# Fitting a nanobody to a DUF7241 surface

How do you hold on to a patch of protein that is made mostly of loops? Our target, a DUF7241 domain-containing protein, offers acidic side chains, backbone groups that need hydrogen-bond partners, and scattered nonpolar surface. A binder has to pay for stripping water from the polar groups while fitting closely against the rest.

Here is the target: MSDADTARRNGWTVGTRLASDEGRGETIIEITAIGEEHVLAKTISHAGRPAPYGESLWTFVCRDWREVPR

And here is the starting nanobody, of 125 residues: QVQLVESGGGSVQAGGSLRLSCAASGTTSSIRALGWFRQAPGKEREGVAALIISFGRTYYADSVKGRFTVSLDNAKNTVYLQMNSLKPEDTALYYCAARTRKYSSNIGPEGFDYWGQGTQVTVSA

Here is the predicted structure of the unmutated complex.
């Protein structure tokens, strides 16, 4: 099951914000594209601080991600 | 500390094959993911293939899926990229990258903290 399939199963779309604790505090990302197999996202914040990272590929296999409000 | 050295690049005609190698040394037991990236002149660096070691999960760019295979030889601490059915569009400087951070889901360039110097692949029509 691809990362894009995971997003579709959860009802996540472009603009959805997701959160998970990646070991140094909470990371929040925003989905920017959903392809056939892949998901692109940009980082919104890390450990409560704005993160200026641009769009990149993300995987959901390593942890549970939950939808959060904007 | 991790050091990465790529080899196996070169020139080949379209339709040919190459096998890239990336030898890892240093604290290699700390490596959690390995990736191959490439950069052609005038383009941004893009992900080609990745392997998340602890989950045994592989990723491929759509443009190389079915043609390229990433694999790992744990005994030699060496990751390979087998490149088949090469096209002129595959011409680029190919980089090996490693991630030592345990908890990162970013599999773009920002998710990798160690990089090799690159090996050139040139595919002529």
């Amino acid at each position: 099951m691809s990362d894009a399939d995971t997003a579709r199963r959860n009802g996540w779309t472009v603009g959805t914000r997701l959160a998970s604790d990646e070991g140094r505090g909470e990371t929040i990302i925003e989905i920017t594209a959903i392809g056939e197999e892949h998901v692109l996202a940009k980082t919104i914040s890390h450990a409560g601080r704005p993160a200026p990272y641009g769009e990149s590929l993300w995987t959901f296999v390593c942890r549970d991600w939950r939808e959060v409000p904007r | 500390q991790v050091q990465l050295v790529e080899s196996g690049g070169g020139s080949v005609q379209a339709g040919g094959s190459l096998r890239l190698s990336c030898a890892a040394s240093g604290t290699t037991s700390s490596i959690r993911a390995l990736g191959w990236f490439r950069q052609a002149p005038g383009k941004e660096r893009e992900g080609v293939a990745a392997l998340i070691i602890s989950f045994g999960r592989t990723y491929y760019a759509d443009s190389v899926k079915g043609r390229f295979t990433v694999s790992l030889d744990n005994a030699k601490n060496t990751v390979y990229l087998q490149m088949n059915s090469l096209k002129p569009e595959d011409t680029a400087l190919y980089y090996c990258a490693a991630r030592t951070r345990k908890y990162s889901s970013n599999i773009g360039p920002e998710g990798f903290d160690y990089w090799g110097q690159g090996t050139q692949v040139t595919v002529s029509a």

Every structure and binding outcome we will discuss is a computational estimate, and none has been measured. Residues are numbered sequentially along each chain, with no antibody numbering scheme.

In the starting model, the binder's CDR2 loop reaches the target's N-terminus and the stretch from T59 to C62. Its CDR3 runs along target residues S56 to T59 and also meets E22, G23 and R63, while its framework touches E37 and H38. At each step we make one edit to the working design, the best so far, and compare the two.

## The aromatic residues of CDR2

We begin with Y59N, which is predicted to be strongly deleterious. The binder's Y59 hydrogen-bonds to target D3 and T59 and packs against both. Asparagine can also form hydrogen bonds, but it is much shorter and probably cannot span the gap. The variant has no reliable docked model, so we keep the tyrosine.

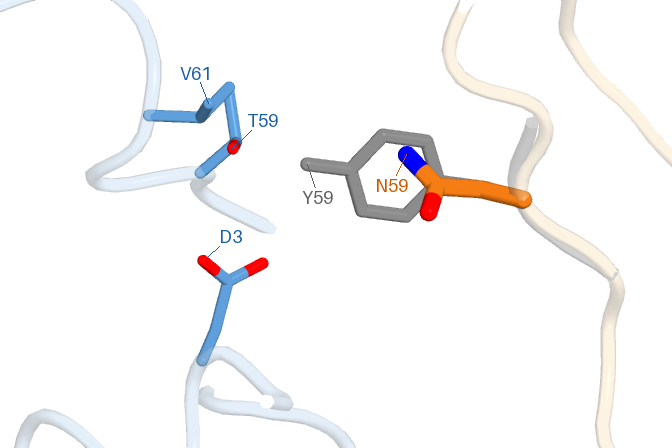
Y59N laid onto the earlier pose near target D3, T59 and V61, with the old side chain gray, the new one orange and target residues blue. These views use one predicted model apiece and draw its polar contacts as dashes; some don't hold up in repeat predictions, and the text doesn't count them.

Next is F55I, and the calculation disfavors it. The binder's phenylalanine lies against target V61 and C62, a small nonpolar patch. Isoleucine is hydrophobic too, but its branched shape may cover that patch less well than a flat ring. Its placement is too uncertain to tell us more, and F55 stays.

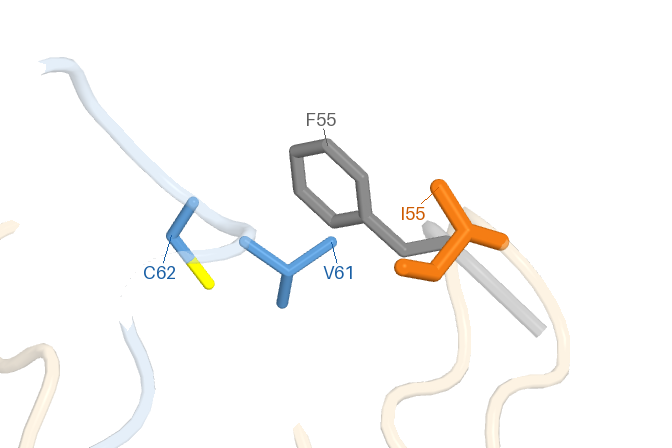
F55I superimposed on the earlier pose, beside target V61 and C62.

Y59L is strongly disfavored by the calculation. Leucine offers nonpolar bulk but nothing to replace the hydroxyl's bonds to target D3 and T59, and again no convincing complex emerges. Hydrophobicity alone seems insufficient here.

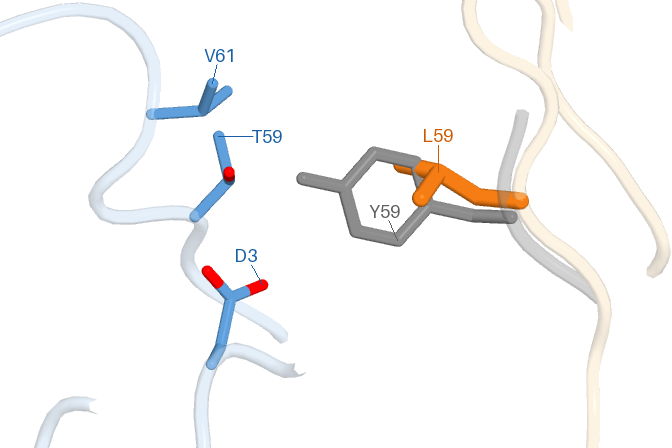
Y59L placed on the earlier pose, with target D3, T59 and V61.

## Where the two loops meet the target strand

Now take I107L in CDR3, which is predicted to be beneficial. Both residues make a backbone-to-backbone hydrogen bond with target L57 and pack against it. The difference is that isoleucine also touches target W58, whereas leucine touches T59. Moving the branch one carbon outward plausibly gives a better fit, and L107 enters the working design.

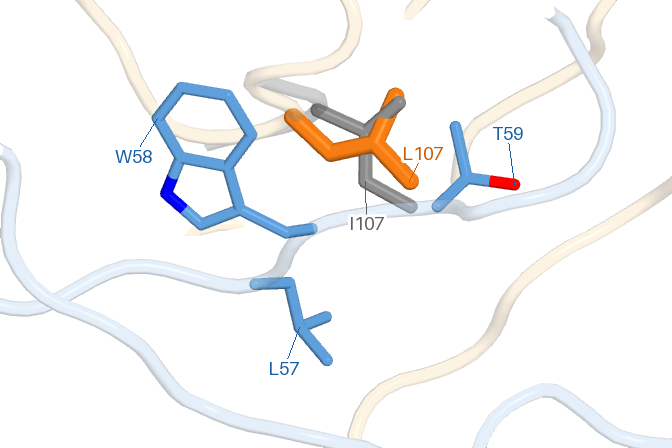
I107L against target L57, W58 and T59.

With Y59E, the predicted effect is severely deleterious. In the working design, the binder's tyrosine still bonds to target D3 and T59 and packs on T59. Glutamate removes the ring and would bring a negative charge toward D3, a likely source of repulsion, although the model cannot settle on a binding mode. We keep Y59.

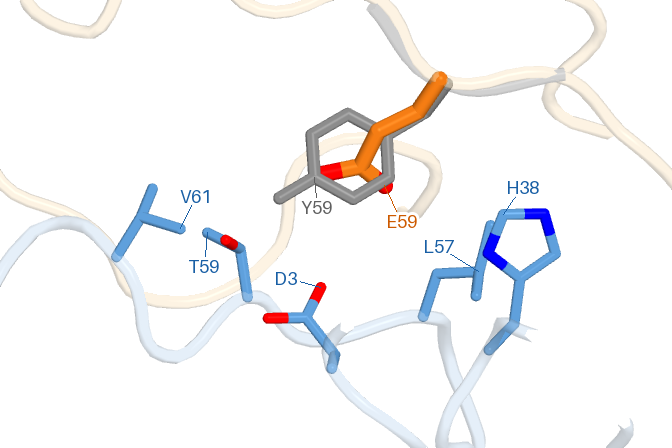
Y59E overlaid on the earlier pose, among target D3, H38, L57, T59 and V61.

R101N is strongly favored by the calculation. Neither the arginine nor the asparagine makes a lasting contact with the target. The visible change is two residues along, where the binder's Y103 leaves target E22 and G23 and settles against C62. Perhaps replacing a long, charged side chain lets CDR3 adopt a more suitable shape, but the contacts do not establish the cause. The working design now carries both N101 and L107.

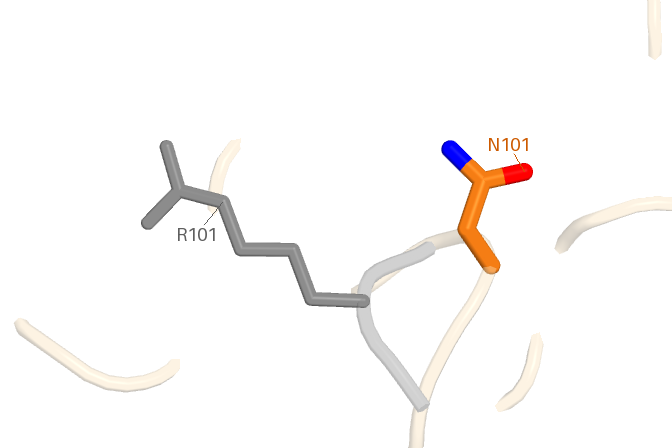
R101N, with the old binder laid onto the new pose and no target residue near enough to draw.

## The center of CDR3

For S105Y, the prediction is strongly deleterious. Look at how much this small binder residue does. Its side chain and backbone both hydrogen-bond to target E22, its backbone pairs with that of T59, and it nestles against W58, T59 and W65. A tyrosine ring probably has no room there, and the variant cannot be docked with confidence.

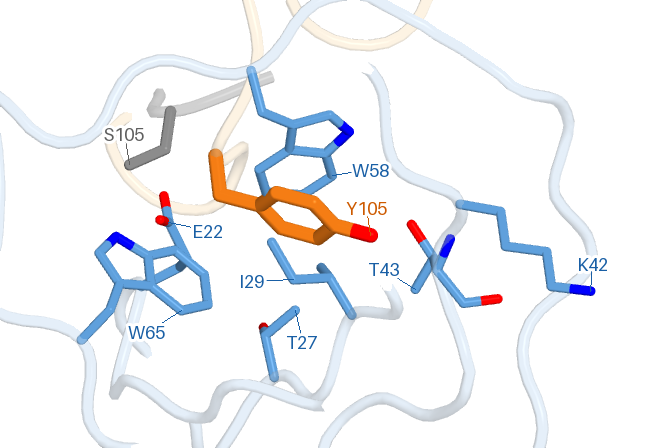
S105Y laid onto the earlier pose, with surrounding target residues including E22, W58 and W65.

The calculation also weighs heavily against Y103K. The binder's tyrosine packs against target C62 and makes a backbone hydrogen bond to R63. Lysine keeps that bond, but lies along R63 and gives up C62. Losing the ring and placing a positive charge near an arginine could both contribute. Y103 remains.

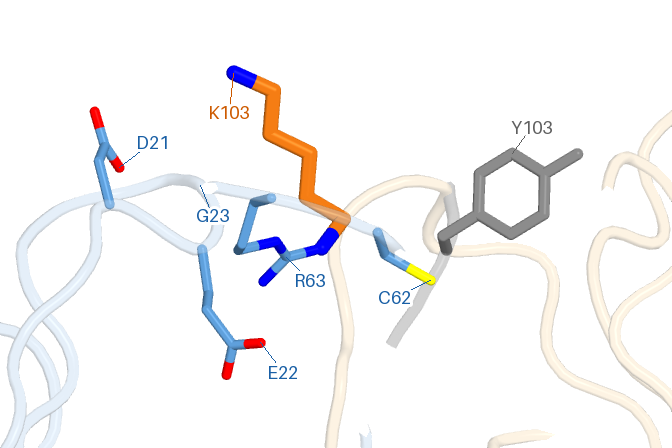
Y103K with target D21, E22, G23, C62 and R63.

S104N is predicted to be highly deleterious. The binder's serine only grazes target E22, T59 and C62, and asparagine likewise just brushes E22 and C62. The larger changes lie elsewhere. Binder F55 and Y103 both lose their packing on C62, Y103 moves against E22 and R63, and the backbone bond from binder Y60 to target H38 disappears. I would infer that this serine matters through the way it lets the loop sit.

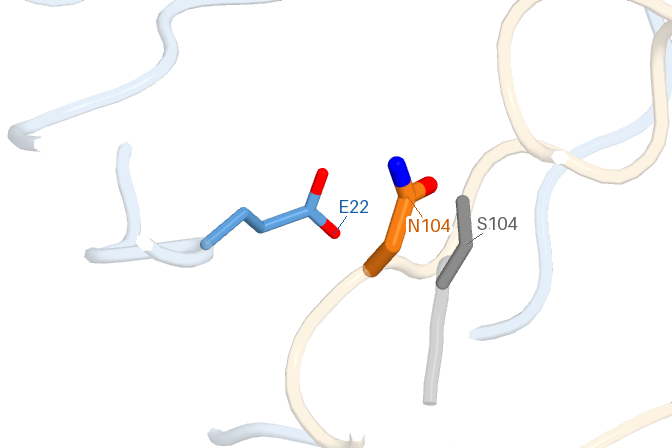
S104N beside target E22.

What about S105A? The calculation strongly disfavors it. Alanine preserves the backbone bonds to target E22 and T59 and the packing on W58 and T59, but loses the side-chain bond to E22 and the contact with W65. Binder Y103 also slips from C62 back to E22 and G23, and binder Y59 loses a contact it now has with target L57. Together with the tyrosine result, this suggests a need for both small size and a hydroxyl, so we keep S105.

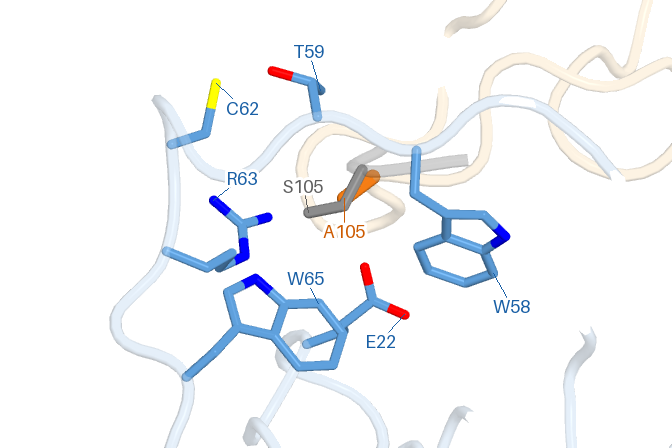
S105A with target E22, W58, T59, C62, R63 and W65.

One residue along, N106R is predicted to be severely deleterious. The binder's asparagine hydrogen-bonds to target S56 and rests against W58. Arginine can in principle bond to a serine and stack on a tryptophan, but it is much longer and charged, and may overshoot these partners. The model gives it no dependable binding arrangement.

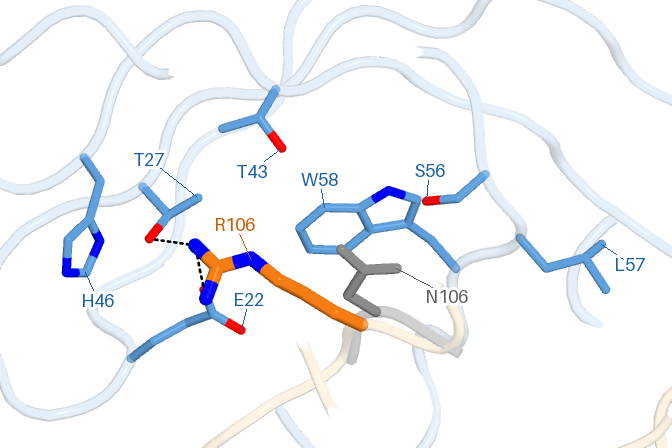
N106R among target residues including E22, S56, L57 and W58.

## The CDR2 side of the interface

Y59S is strongly disfavored. At this point the binder's tyrosine packs against target L57 and T59, while hydrogen-bonding to D3 and T59. Serine retains a hydroxyl but holds it close to the backbone, and no trustworthy complex is predicted. Taken with asparagine, leucine and glutamate, it suggests that the site wants a ring for packing with a hydroxyl at its far end.

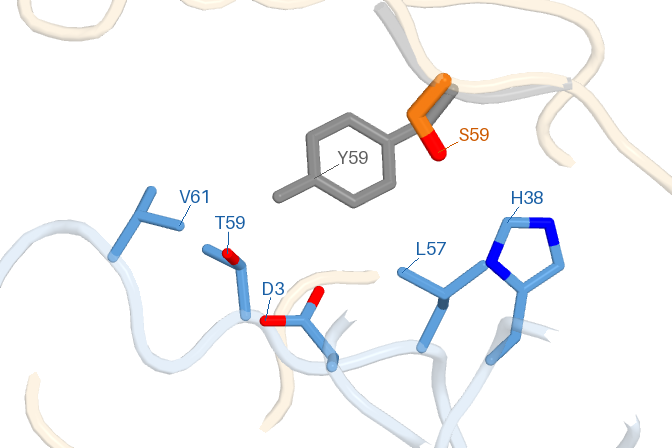
Y59S set onto the earlier pose, near target D3, H38, L57, T59 and V61.

For F55M, we get a large deleterious prediction. Where the binder's phenylalanine covers target V61 and C62, methionine merely skims V61. Binder Y103 also trades C62 for E22 and G23, and a new backbone bond from binder K102 to target R63 is not enough to compensate. Neither a branched nor a flexible hydrophobe has matched phenylalanine, which points to the shape of the ring.

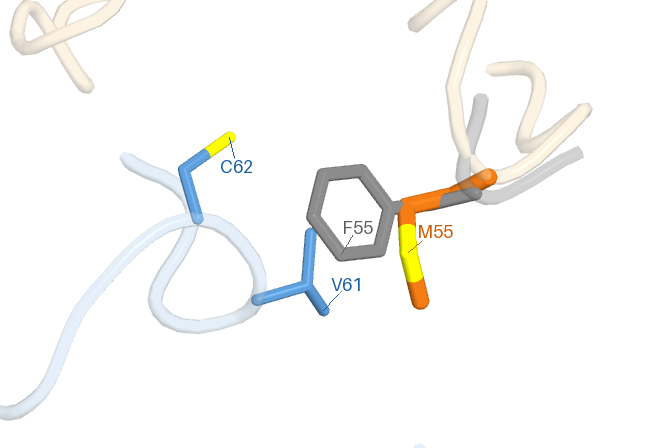
F55M next to target V61 and C62.

## Along the strand and around the CDR3 loop

L107M is predicted to be deleterious. Methionine keeps leucine's backbone bond to target L57 and its packing on L57 and T59, so the local contacts do not explain the result. Farther away, binder Y60 loses its bond to target H38 as binder Y59 comes to rest on that histidine, and Y103 moves from C62 to E22 and G23. The more flexible side chain may hold the binder less precisely. L107 stays.

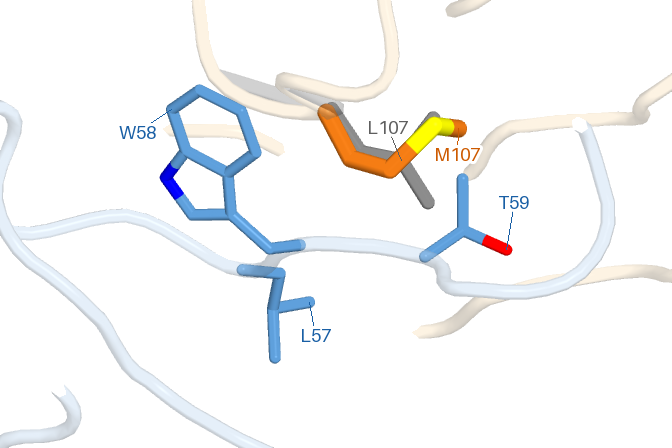
L107M against target L57, W58 and T59.

The calculation strongly disfavors G108N. The binder's glycine has only glancing contact with target S56 and L57. Adding a side chain could crowd them, or restrict a backbone turn that glycine makes easily. With the variant's position unresolved, we cannot tell which.

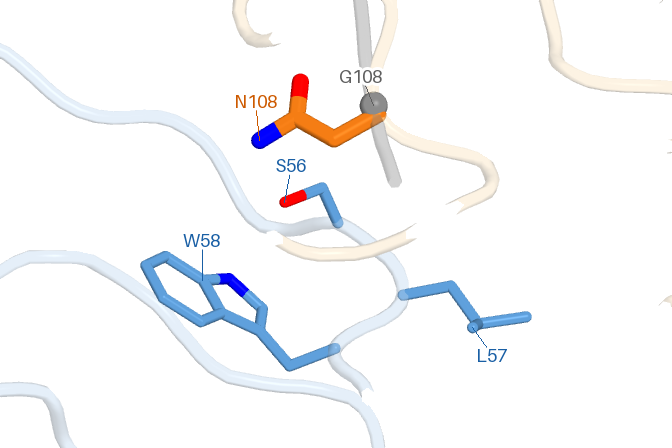
G108N overlaid on the earlier pose, alongside target S56, L57 and W58.

N106S comes out as strongly deleterious in the prediction. Serine still bonds to target S56 and touches W58, as asparagine does, and binder E110 even gains a bond to S56. But several binder residues lose packing: S105 on target W65, Y59 on L57, and Y103 on C62, with that ring now touching E22. The shorter side chain may preserve its own contacts at the expense of its neighbors' fit.

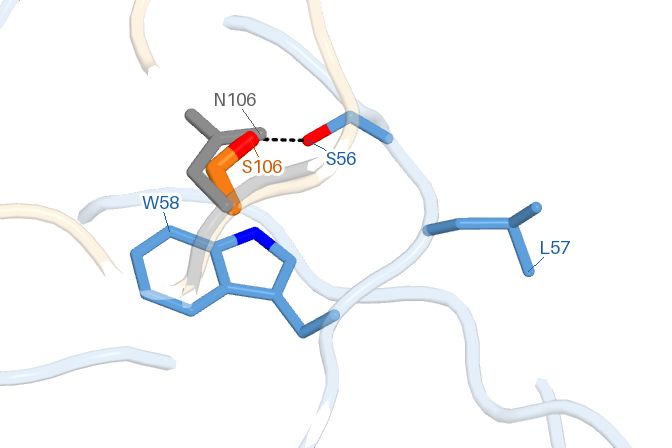
N106S with target S56, L57 and W58.

N106I, too, is heavily disfavored. Isoleucine is close to asparagine in size, but its side chain cannot hydrogen-bond to target S56, and it branches right beside the backbone. No clear binding mode is found. Since longer, shorter and nonpolar replacements all fare poorly, both the reach and the polarity of asparagine seem to matter, and we retain it.

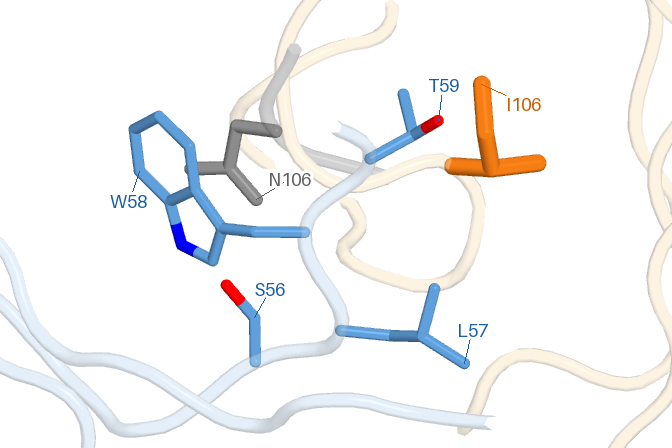
N106I laid onto the earlier pose, near target S56, L57, W58 and T59.

S104Y is predicted to be strongly deleterious. For all its bulk, tyrosine makes only faint contact with target E22, T59 and R63, much as serine did with E22, T59 and C62. The whole binder shifts: its Y103 gains packing on target R63, but its Y59 leaves L57 and its Y60 loses the bond to H38. As with asparagine, a larger residue here appears to disturb the interface without adding a useful contact of its own.

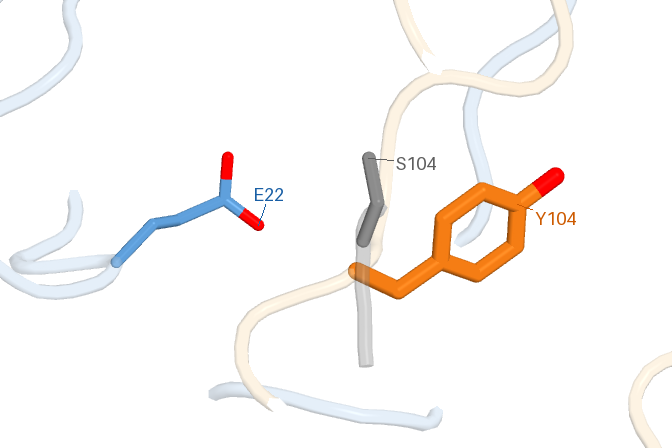
S104Y beside target E22.

## What this target asks of a binder

The best design overall carries I107L and R101N, and the calculation strongly favors it over the start, with a confidently modelled interface.

Its sequence is: QVQLVESGGGSVQAGGSLRLSCAASGTTSSIRALGWFRQAPGKEREGVAALIISFGRTYYADSVKGRFTVSLDNAKNTVYLQMNSLKPEDTALYYCAARTNKYSSNLGPEGFDYWGQGTQVTVSA

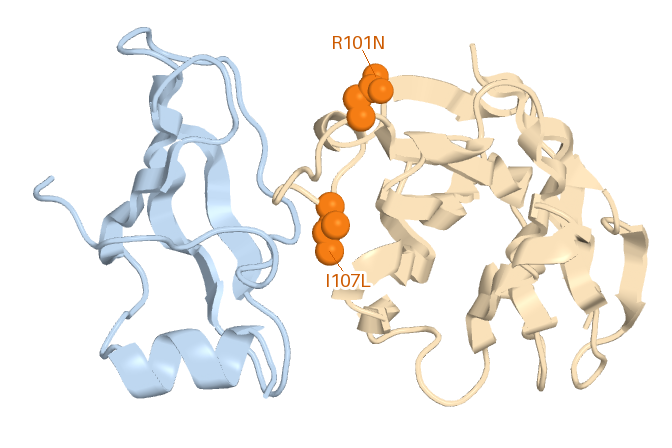
The final complex, with the target pale blue, the binder pale orange and the side chains that differ from the start as orange spheres.

The predictions favor a CDR3 that pairs its backbone with target L57 and T59, using closely fitted side chains. That means serine at binder position 105 to bond with target E22, asparagine at 106 for S56 and W58, and leucine at 107 against L57 and T59. They prefer small residues at binder positions 104 and 108, and asparagine over arginine at 101, although these make little or no direct contact.

Around that core, the predictions favor aromatic rings: binder F55 on target V61 and C62, Y103 on C62, and Y59 lying on L57 and T59 with its hydroxyl reaching D3. The model also has binder I52 on target C62, salt bridges from binder R57 to target D3 and binder K65 to target E37, and a backbone bond from binder Y60 to target H38. No edit tests those residues directly.

By these calculations, we should avoid replacing the rings with nonaromatic side chains, adding bulk at binder positions 104, 105 or 108, and removing the polar groups at 105 and 106. We should also look beyond the edited residue, since several disfavored variants keep most of their local contacts while binder Y103 slips off target C62.